A phenylalanine, exposed on a helix with arginines close by, marked the centre of the site on the target, a helix-turn-helix transcriptional regulator from Pseudomonas. Every structure and outcome described here was predicted by a model, and none was measured in an experiment.

The target sequence was: MVSIQNNKKGNKRSQKNLHLSERTLKAIVDYIESEISLAISVSEMAEIATQSRFYFARTFRASTGRSPQSYVLDSRLRRAEFLLSETDISLSKIANDSGFNSHSYFTTTFKKRIGITPGQYRDLHR

The starting design, an 86-residue minibinder, was: MYSLVARGLRYMARNEPVGEAPAEILERVARKVERGEPLTPGERRIVDAMEPVADAISEGRDPEALDANFDEVLIEVEEEEEAAAQ

This is the structural model for those sequences.
């Protein structure tokens, strides 16, 4: 009988220390991997977790140490590393197959995170 | 742009389940923007992150990726303010 009032703002309590369950986290990671070459939606990840977008960003960060966007970027870079070392696919196609919409953004971001360009990376893995 | 940014901040504070502390940050920054008051570095990051969201909405574009970036900035600023208050 006490909970007769619905709050328009939703949850009133701070929940920034809550974590995603292992099952939910796996489902989100599987979604990211299945969609890696396509547009990936943080809203879709939140729906998988049955959470609002903002609350999901908080719980995902608590669970993984990374924002959803940063996690996706790191996943794409790992995919690119794999393709660079295991195939002869052009750098432009690797960018596309790893989910980057721009070759220049791919090259800049890869170098920033890995320390060398994609071309240099491939040369080292001959 | 001030009007669109402040409206976006208040809209999120009132219509998204962000919690009381983030909502208070959003309302405070909206008021400071409307009044032309100086912003802290964290508050400036919030405004900078909201600008493209507000632009996308005003142009009828889907702000999805921009919304996700805004959430990250708001969480970071909230954490910084909590740390400073200890």
């Amino acid at each position: 009988m006490v909970s007769i009032q619905n709050n328009k703002k939703g949850n009133k309590r701070s929940q920034k220390n809550l974590h995603l369950s292992e099952r939910t986290l796996k489902a989100i990671v599987d979604y990211i991997e299945s969609e890696i070459s396509l547009a990936i939606s943080v809203s879709e990840m939140a729906e998988i977790a049955t959470q609002s977008r903002f609350y999901f960003a908080r719980t995902f960060r608590a669970s993984t140490g990374r924002s959803p966007q940063s996690y996706v970027l790191d996943s794409r870079l790992r995919r690119a590393e794999f393709l660079l070392s295991e195939t002869d696919i052009s750098l432009s196609k690797i960018a596309n197959d790893s989910g980057f919409n721009s070759h220049s953004y791919f090259t800049t971001t890869f170098k920033k995170r890995i320390g060398i360009t994609p071309g240099q990376y491939r040369d080292l893995h001959r | 742009m001030y009007s669109l940014v402040a409206r976006g901040l208040r809209y999120m504070a009132r219509n998204e389940p962000v919690g009381e502390a983030p909502a208070e940050i959003l309302e405070r920054v909206a008021r400071k923007v409307e009044r032309g008051e100086p912003l802290t570095p964290g508050e400036r990051r919030i405004v900078d992150a909201m600008e493209p969201v507000a632009d996308a909405i005003s142009e009828g574009r889907d702000p999805e990726a921009l919304d996700a970036n805004f959430d990250e900035v708001l969480i970071e600023v909230e954490e910084e303010e909590e740390a400073a208050a200890q």

That phenylalanine was the target's Phe54, and the arginines were Arg53, Arg58 and Arg61. The binder met them mainly with its fourth helix. Each trial was built on, and compared with, the best design so far, called the incumbent.

Trial 1 made the substitution D71F in helix 4, where the binder's Asp71 formed a salt bridge with target Arg53 and rested against Phe54. The variant was predicted to perform worse than the incumbent. It could not be placed reliably on the target, so it may be that, in this setting, the ring did not repay the loss of the charge pair.

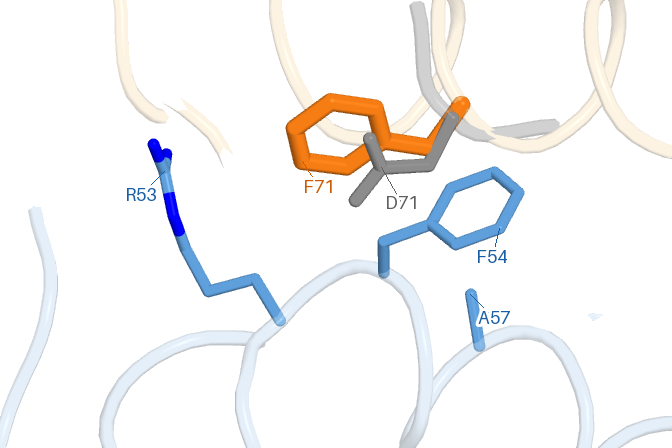
D71F beside target Arg53, Phe54 and Ala57, with the old side chain in gray, the new one in orange and the target's residues in blue. Here and below, any dashes link polar atoms that lie close in one sampled model; the text counts only contacts that most of the models share.

Trial 2, A68F, enlarged a helix 4 alanine that touched target Val42 and Gln69. The binder bearing it was expected to stick far less well than the incumbent. No dependable complex emerged. Perhaps a purely nonpolar ring fitted this spot poorly as the helix then lay.

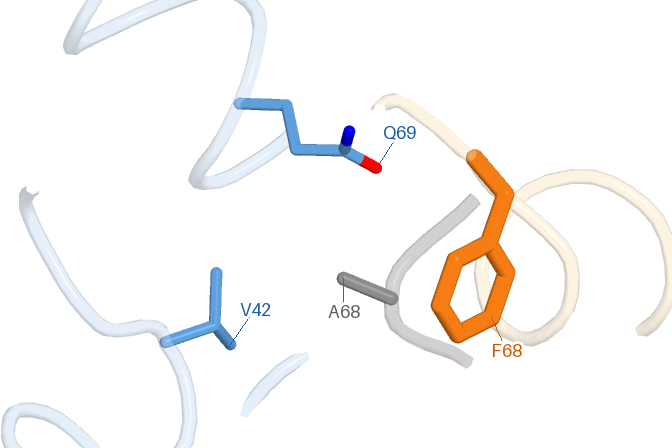
A68F laid onto the earlier design's pose, with target Val42 and Gln69.

Trial 3 paired A68N, at the same alanine, with E78D, which shortened a glutamate bridged to target Arg58. The computed verdict was a large loss. The binding geometry was uncertain, and the blame could not be divided between the substitutions.

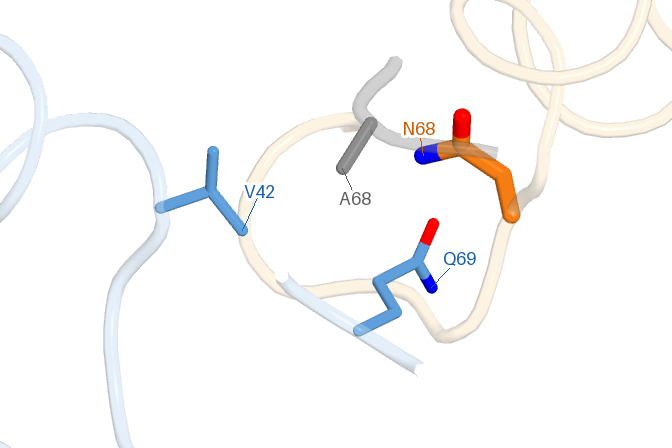
A68N laid onto the earlier design's pose, with target Val42 and Gln69.

Trial 4 combined A13P and P17E. The binder's Ala13, in helix 1, had no lasting target contact, while its loop residue Pro17 lay against target Ser52. Predicted binding trailed far behind that of the incumbent, with no clear bound arrangement. Proline lacks the backbone hydrogen that helps hold a helix together, yet it can stiffen a loop, so either change might have unsettled the binder.

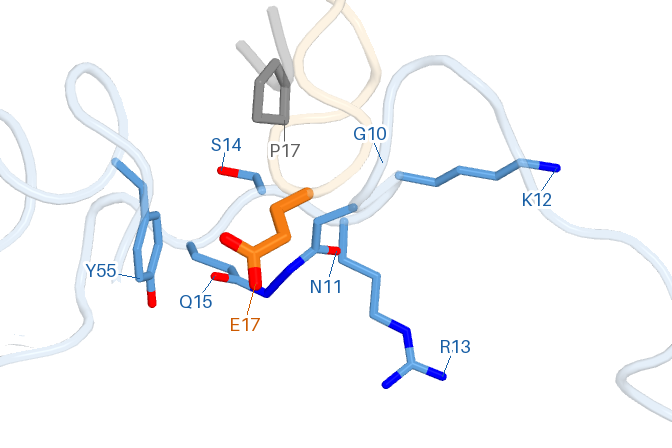
P17E laid onto the earlier design's pose, near target Gly10 through Gln15 and Tyr55.

Trial 5, I75F, replaced a helix 4 isoleucine nestled among target Phe54, Ala57 and Arg58. In the model, this made the design bind far worse. Its position on the target became uncertain, possibly because a flat ring could not use a space that suited a compact, branched chain.

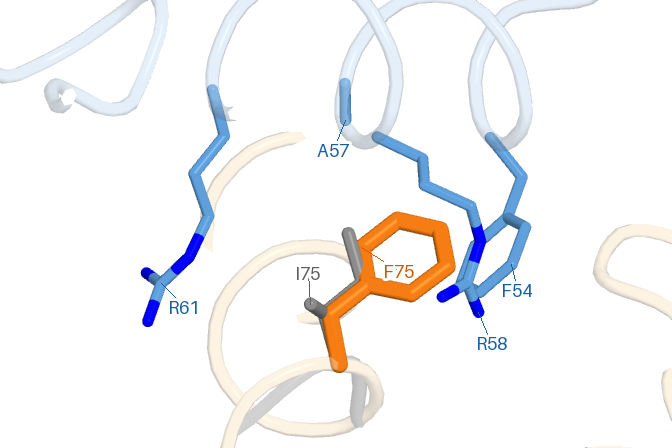
I75F laid onto the earlier design's pose, with target Phe54, Ala57, Arg58 and Arg61.

Trial 6, E76Y, altered a helix 4 glutamate that only grazed target Arg61. Carrying it, the binder was predicted to attach far less firmly, and no trustworthy pose was found. So faint a contact hardly explained the loss, although negative charge near the arginine may have mattered.

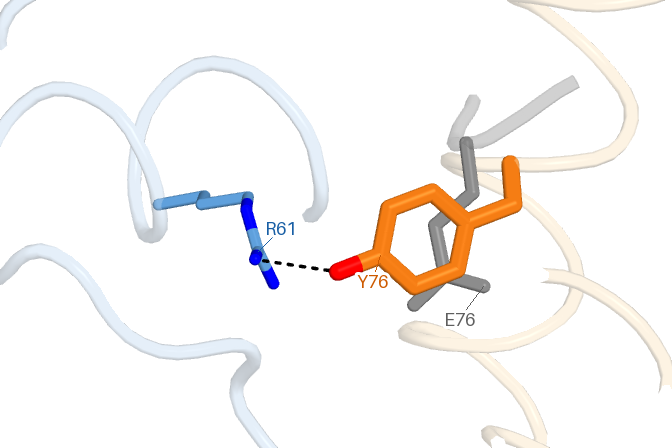
E76Y beside target Arg61.

Trial 7, still on the starting design, joined D67I with E76D. The binder's Asp67 lay along target Arg53 and formed a salt bridge with it, and its Glu76 was the residue grazing target Arg61. This form was predicted to perform better and became the incumbent.

The binder shifted on the target. Its Ile67 kept the packing against target Arg53, while its loop residue Glu16 gained a salt bridge to that arginine. Binder Asp76 and Glu72 both paired with target Arg61, and Glu72 gave up a hydrogen bond to target Ser67. Arginine offers a hydrocarbon stem as well as a charged tip, and the new arrangement plausibly served both, though neither substitution could be credited alone.

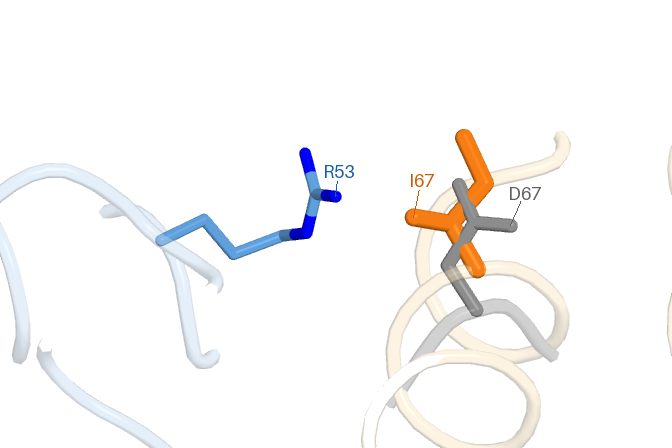
D67I beside target Arg53.

Trial 8 changed the loop with E16F and P17T, where the old residues had bridged to target Arg53 and touched target Ser52, respectively. The variant was expected to stick less well than the incumbent. Neither new side chain kept a stable hold on the target, which probably accounted for the decline.

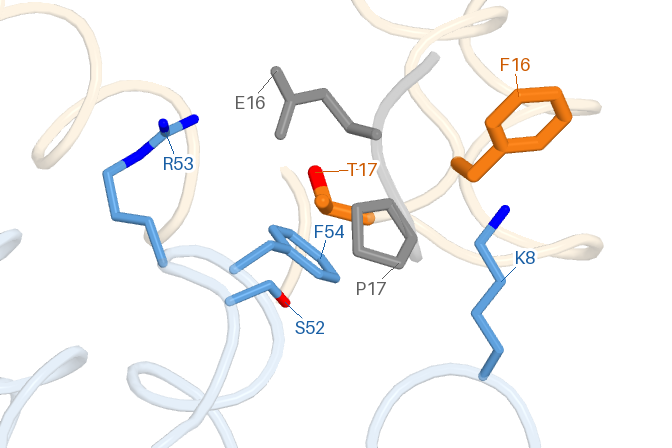
E16F and P17T, with target Lys8, Ser52, Arg53 and Phe54.

Trial 9, A68Y, returned to the alanine facing target Val42 and Gln69. The modelled verdict was a gain, and the tyrosine was carried forward. Binder Tyr68 kept both contacts, reached target Arg53, and hydrogen-bonded to the side chain and backbone of target Ser43, which lost its bond to binder Glu64. Added packing with a polar anchor was the likely benefit. Phenylalanine had been tried before the pose shifted, however, so the contrast could not be assigned to the hydroxyl alone.

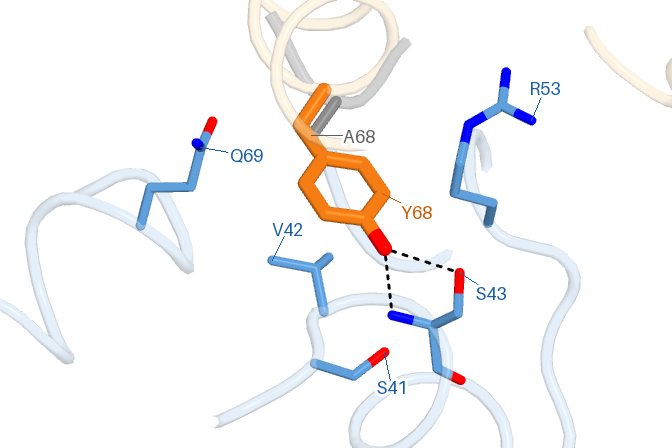
A68Y among target Ser41, Val42, Ser43, Arg53 and Gln69.

Trial 10, A21G, trimmed a helix 2 alanine with no persistent target contact. Predicted binding resembled that of the incumbent, which stayed in place. The glycine also stayed out of the interface, and a new contact between binder Glu82 and target Lys16 brought no evident net benefit.

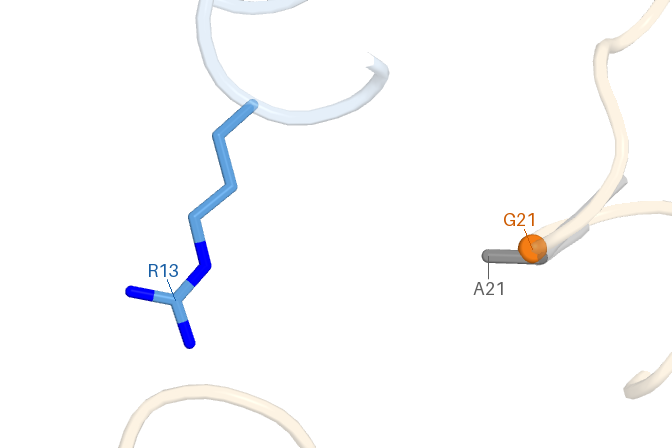
A21G, with target Arg13.

Trial 11, I75W, replaced the isoleucine then enclosed by target Phe54, Ala57, Arg58 and Arg61. By prediction, it made the design bind far worse, and the complex could not be modelled with confidence. Both aromatic replacements had fared badly here, suggesting a recess too tight for rings.

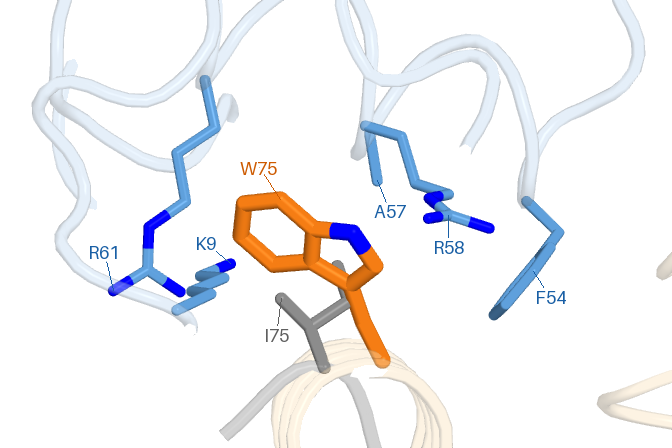
I75W, with target Lys9, Phe54, Ala57, Arg58 and Arg61.

Trial 12 combined E20R and D71A. The binder's Glu20, in helix 2, made no regular contact, while its Asp71 still paired with target Arg53 and touched Phe54. Carrying both, the binder was expected to attach less firmly.

Binder Ala71 still met target Phe54, but the salt bridge was gone and the pose moved. Binder Tyr68 lost its hold on target Ser43 and Gln69, as binder Glu64 engaged target Ser43 and Arg53. Alanine probably offered too little surface in exchange for the charge, although adding an arginine opposite an arginine-rich site may also have hurt.

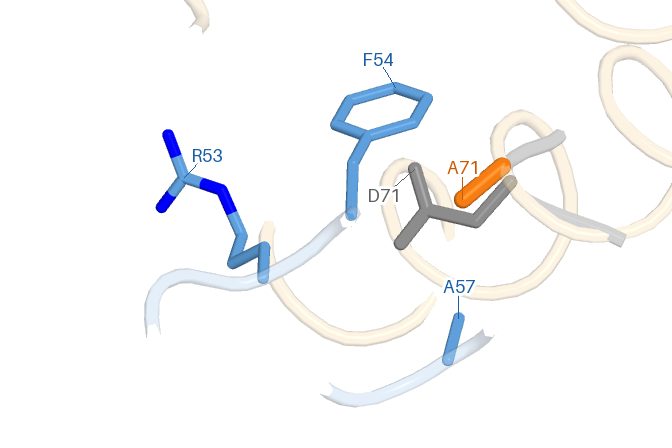
D71A beside target Arg53, Phe54 and Ala57.

Trial 13, E20W, changed only that helix 2 glutamate, which had no steady partner on the target. This form was predicted to perform far worse than the incumbent. It had no reliable pose, and the known contacts did not explain why.

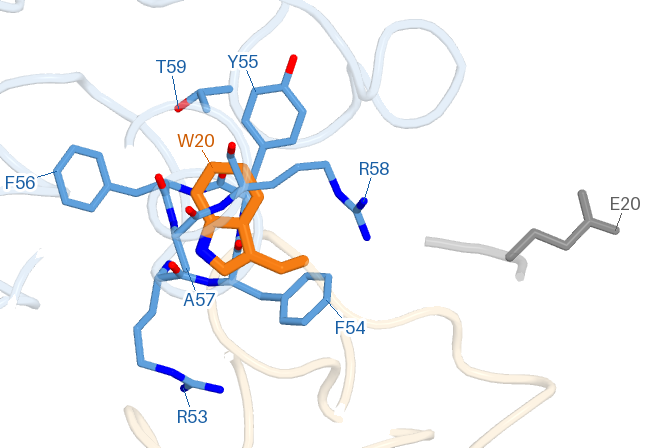
E20W laid onto the earlier design's pose, with target Arg53 through Thr59.

Trial 14 shortened two side chains with I67V and E78D, the first lying against target Arg53 and the second bridged to target Arg58. The binder bearing them was computed to stick less well than the incumbent. Both interactions survived, so the contacts gave no clear cause, but shorter reach may have made either one less favorable.

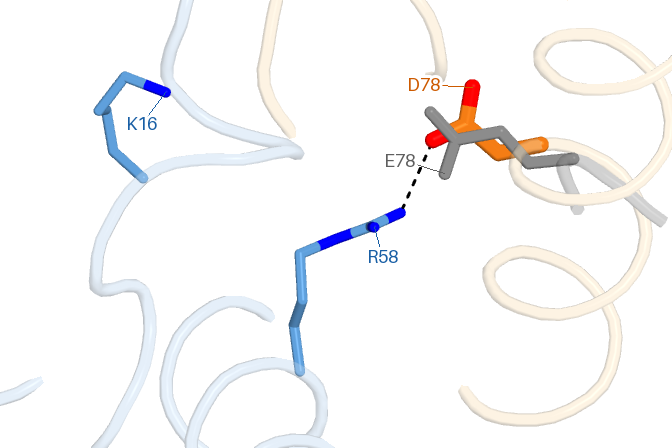
E78D, with target Lys16 and Arg58.

Trial 15 introduced E72I and D76P. Both original acids paired with target Arg61, and binder Glu72 also leaned on target Ser67. The predicted verdict was a large loss, with no well-defined complex. Removing the charges, putting proline into the main binding helix, or both could have been responsible.

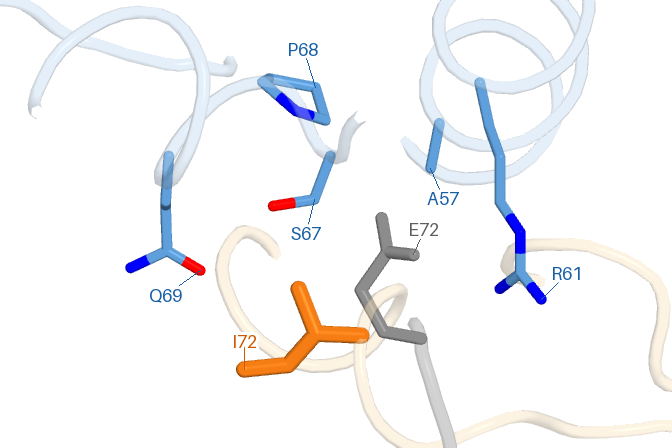
E72I laid onto the earlier design's pose, with target Ala57, Arg61, Ser67, Pro68 and Gln69.

Trial 16 combined E16S, at the loop glutamate paired with target Arg53, and A21P, at the helix 2 alanine outside the interface. Modelled binding fell far short of the incumbent's, and the binder's placement was unresolved. Serine could not supply the salt bridge, and proline might have distorted the nearby backbone, but the trial did not separate these effects.

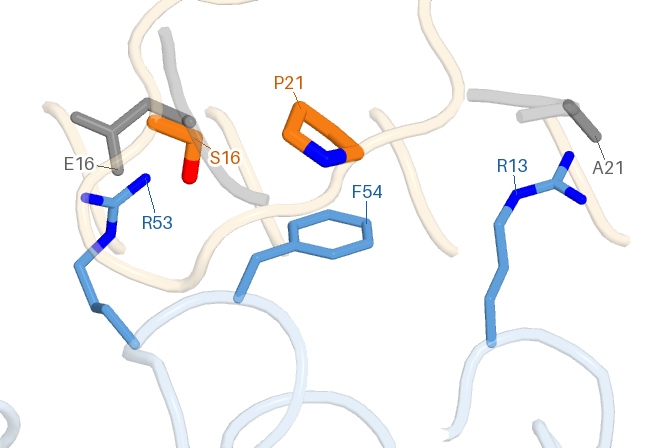
A21P and E16S laid onto the earlier design's pose, with target Arg13, Arg53 and Phe54.

Trial 17 applied D71F to the incumbent carrying D67I, A68Y and E76D, whose Asp71 bridged to target Arg53 and touched Phe54. In the prediction, the substitution made the design bind better, and it was kept.

Binder Phe71 spread across target Arg53, Phe54 and Ala57. Binder Glu64 gained a hydrogen bond to target Ser43, and binder Ala65 a backbone hydrogen bond to target Gln69, while binder Tyr68 let go of Gln69 and the Ser43 backbone. The same substitution had been a loss in trial 1. Most likely the shifted helix now presented the ring better, and target Arg53, with other acidic partners available, could spare the aspartate.

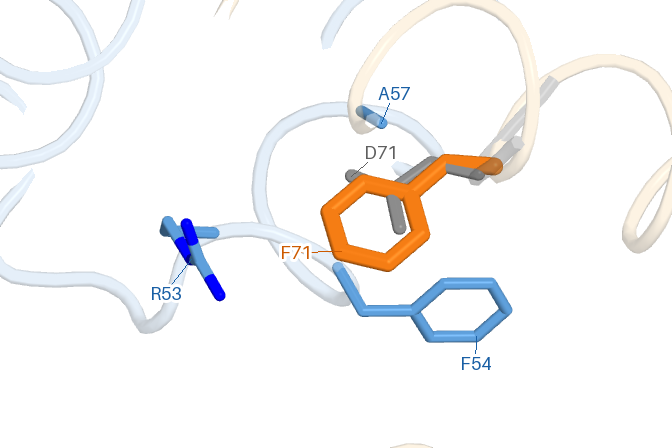
D71F beside target Arg53, Phe54 and Ala57.

The best design overall thus carried D67I, A68Y, D71F and E76D. It was predicted to bind far better than the start, with a confidently modelled interface.

Its sequence was: MYSLVARGLRYMARNEPVGEAPAEILERVARKVERGEPLTPGERRIVDAMEPVADAISEGRDPEALIYNFFEVLIDVEEEEEAAAQ

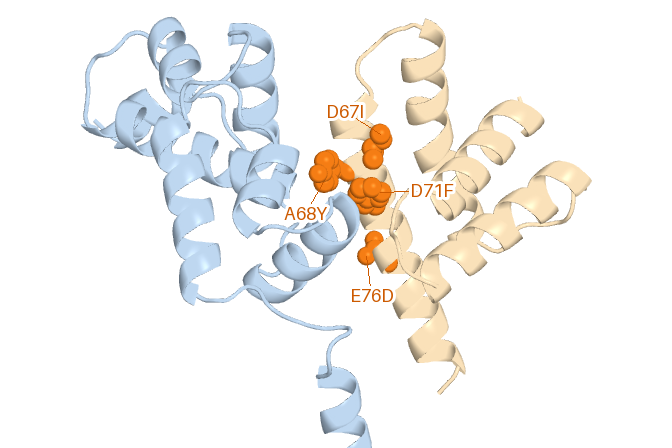
The whole final complex, with the target in pale blue, the binder in pale orange and the side chains that differ from the start as orange spheres.

Taken together, the predictions favored a nonpolar cover for target Phe54, supplied by the binder's Val18, Pro22, Phe71, Leu74 and Ile75. Beside it they favored an isoleucine at binder position 67, lying along target Arg53, and a tyrosine at 68, packing against target Val42 and Arg53 while hydrogen-bonding to Ser43. Around this core they favored acids matched to the arginines: binder Glu16 and Glu64 for target Arg53, binder Glu78 for target Arg58, and binder Glu72, Asp76 and Glu79 for target Arg61. Several of these positions were never varied, so their roles rested on modelled contacts alone.

The predictions disfavored rings at binder position 75, tyrosine at 76 and tryptophan at 20. They also went against paired changes that put proline into a helix, removed the loop acid at 16, or shortened the side chains at 67 and 78. Rings at 68 and 71 were favored only as tyrosine and phenylalanine, respectively, and only in designs where the binder had shifted and target Arg53 had gained an acidic partner in the loop.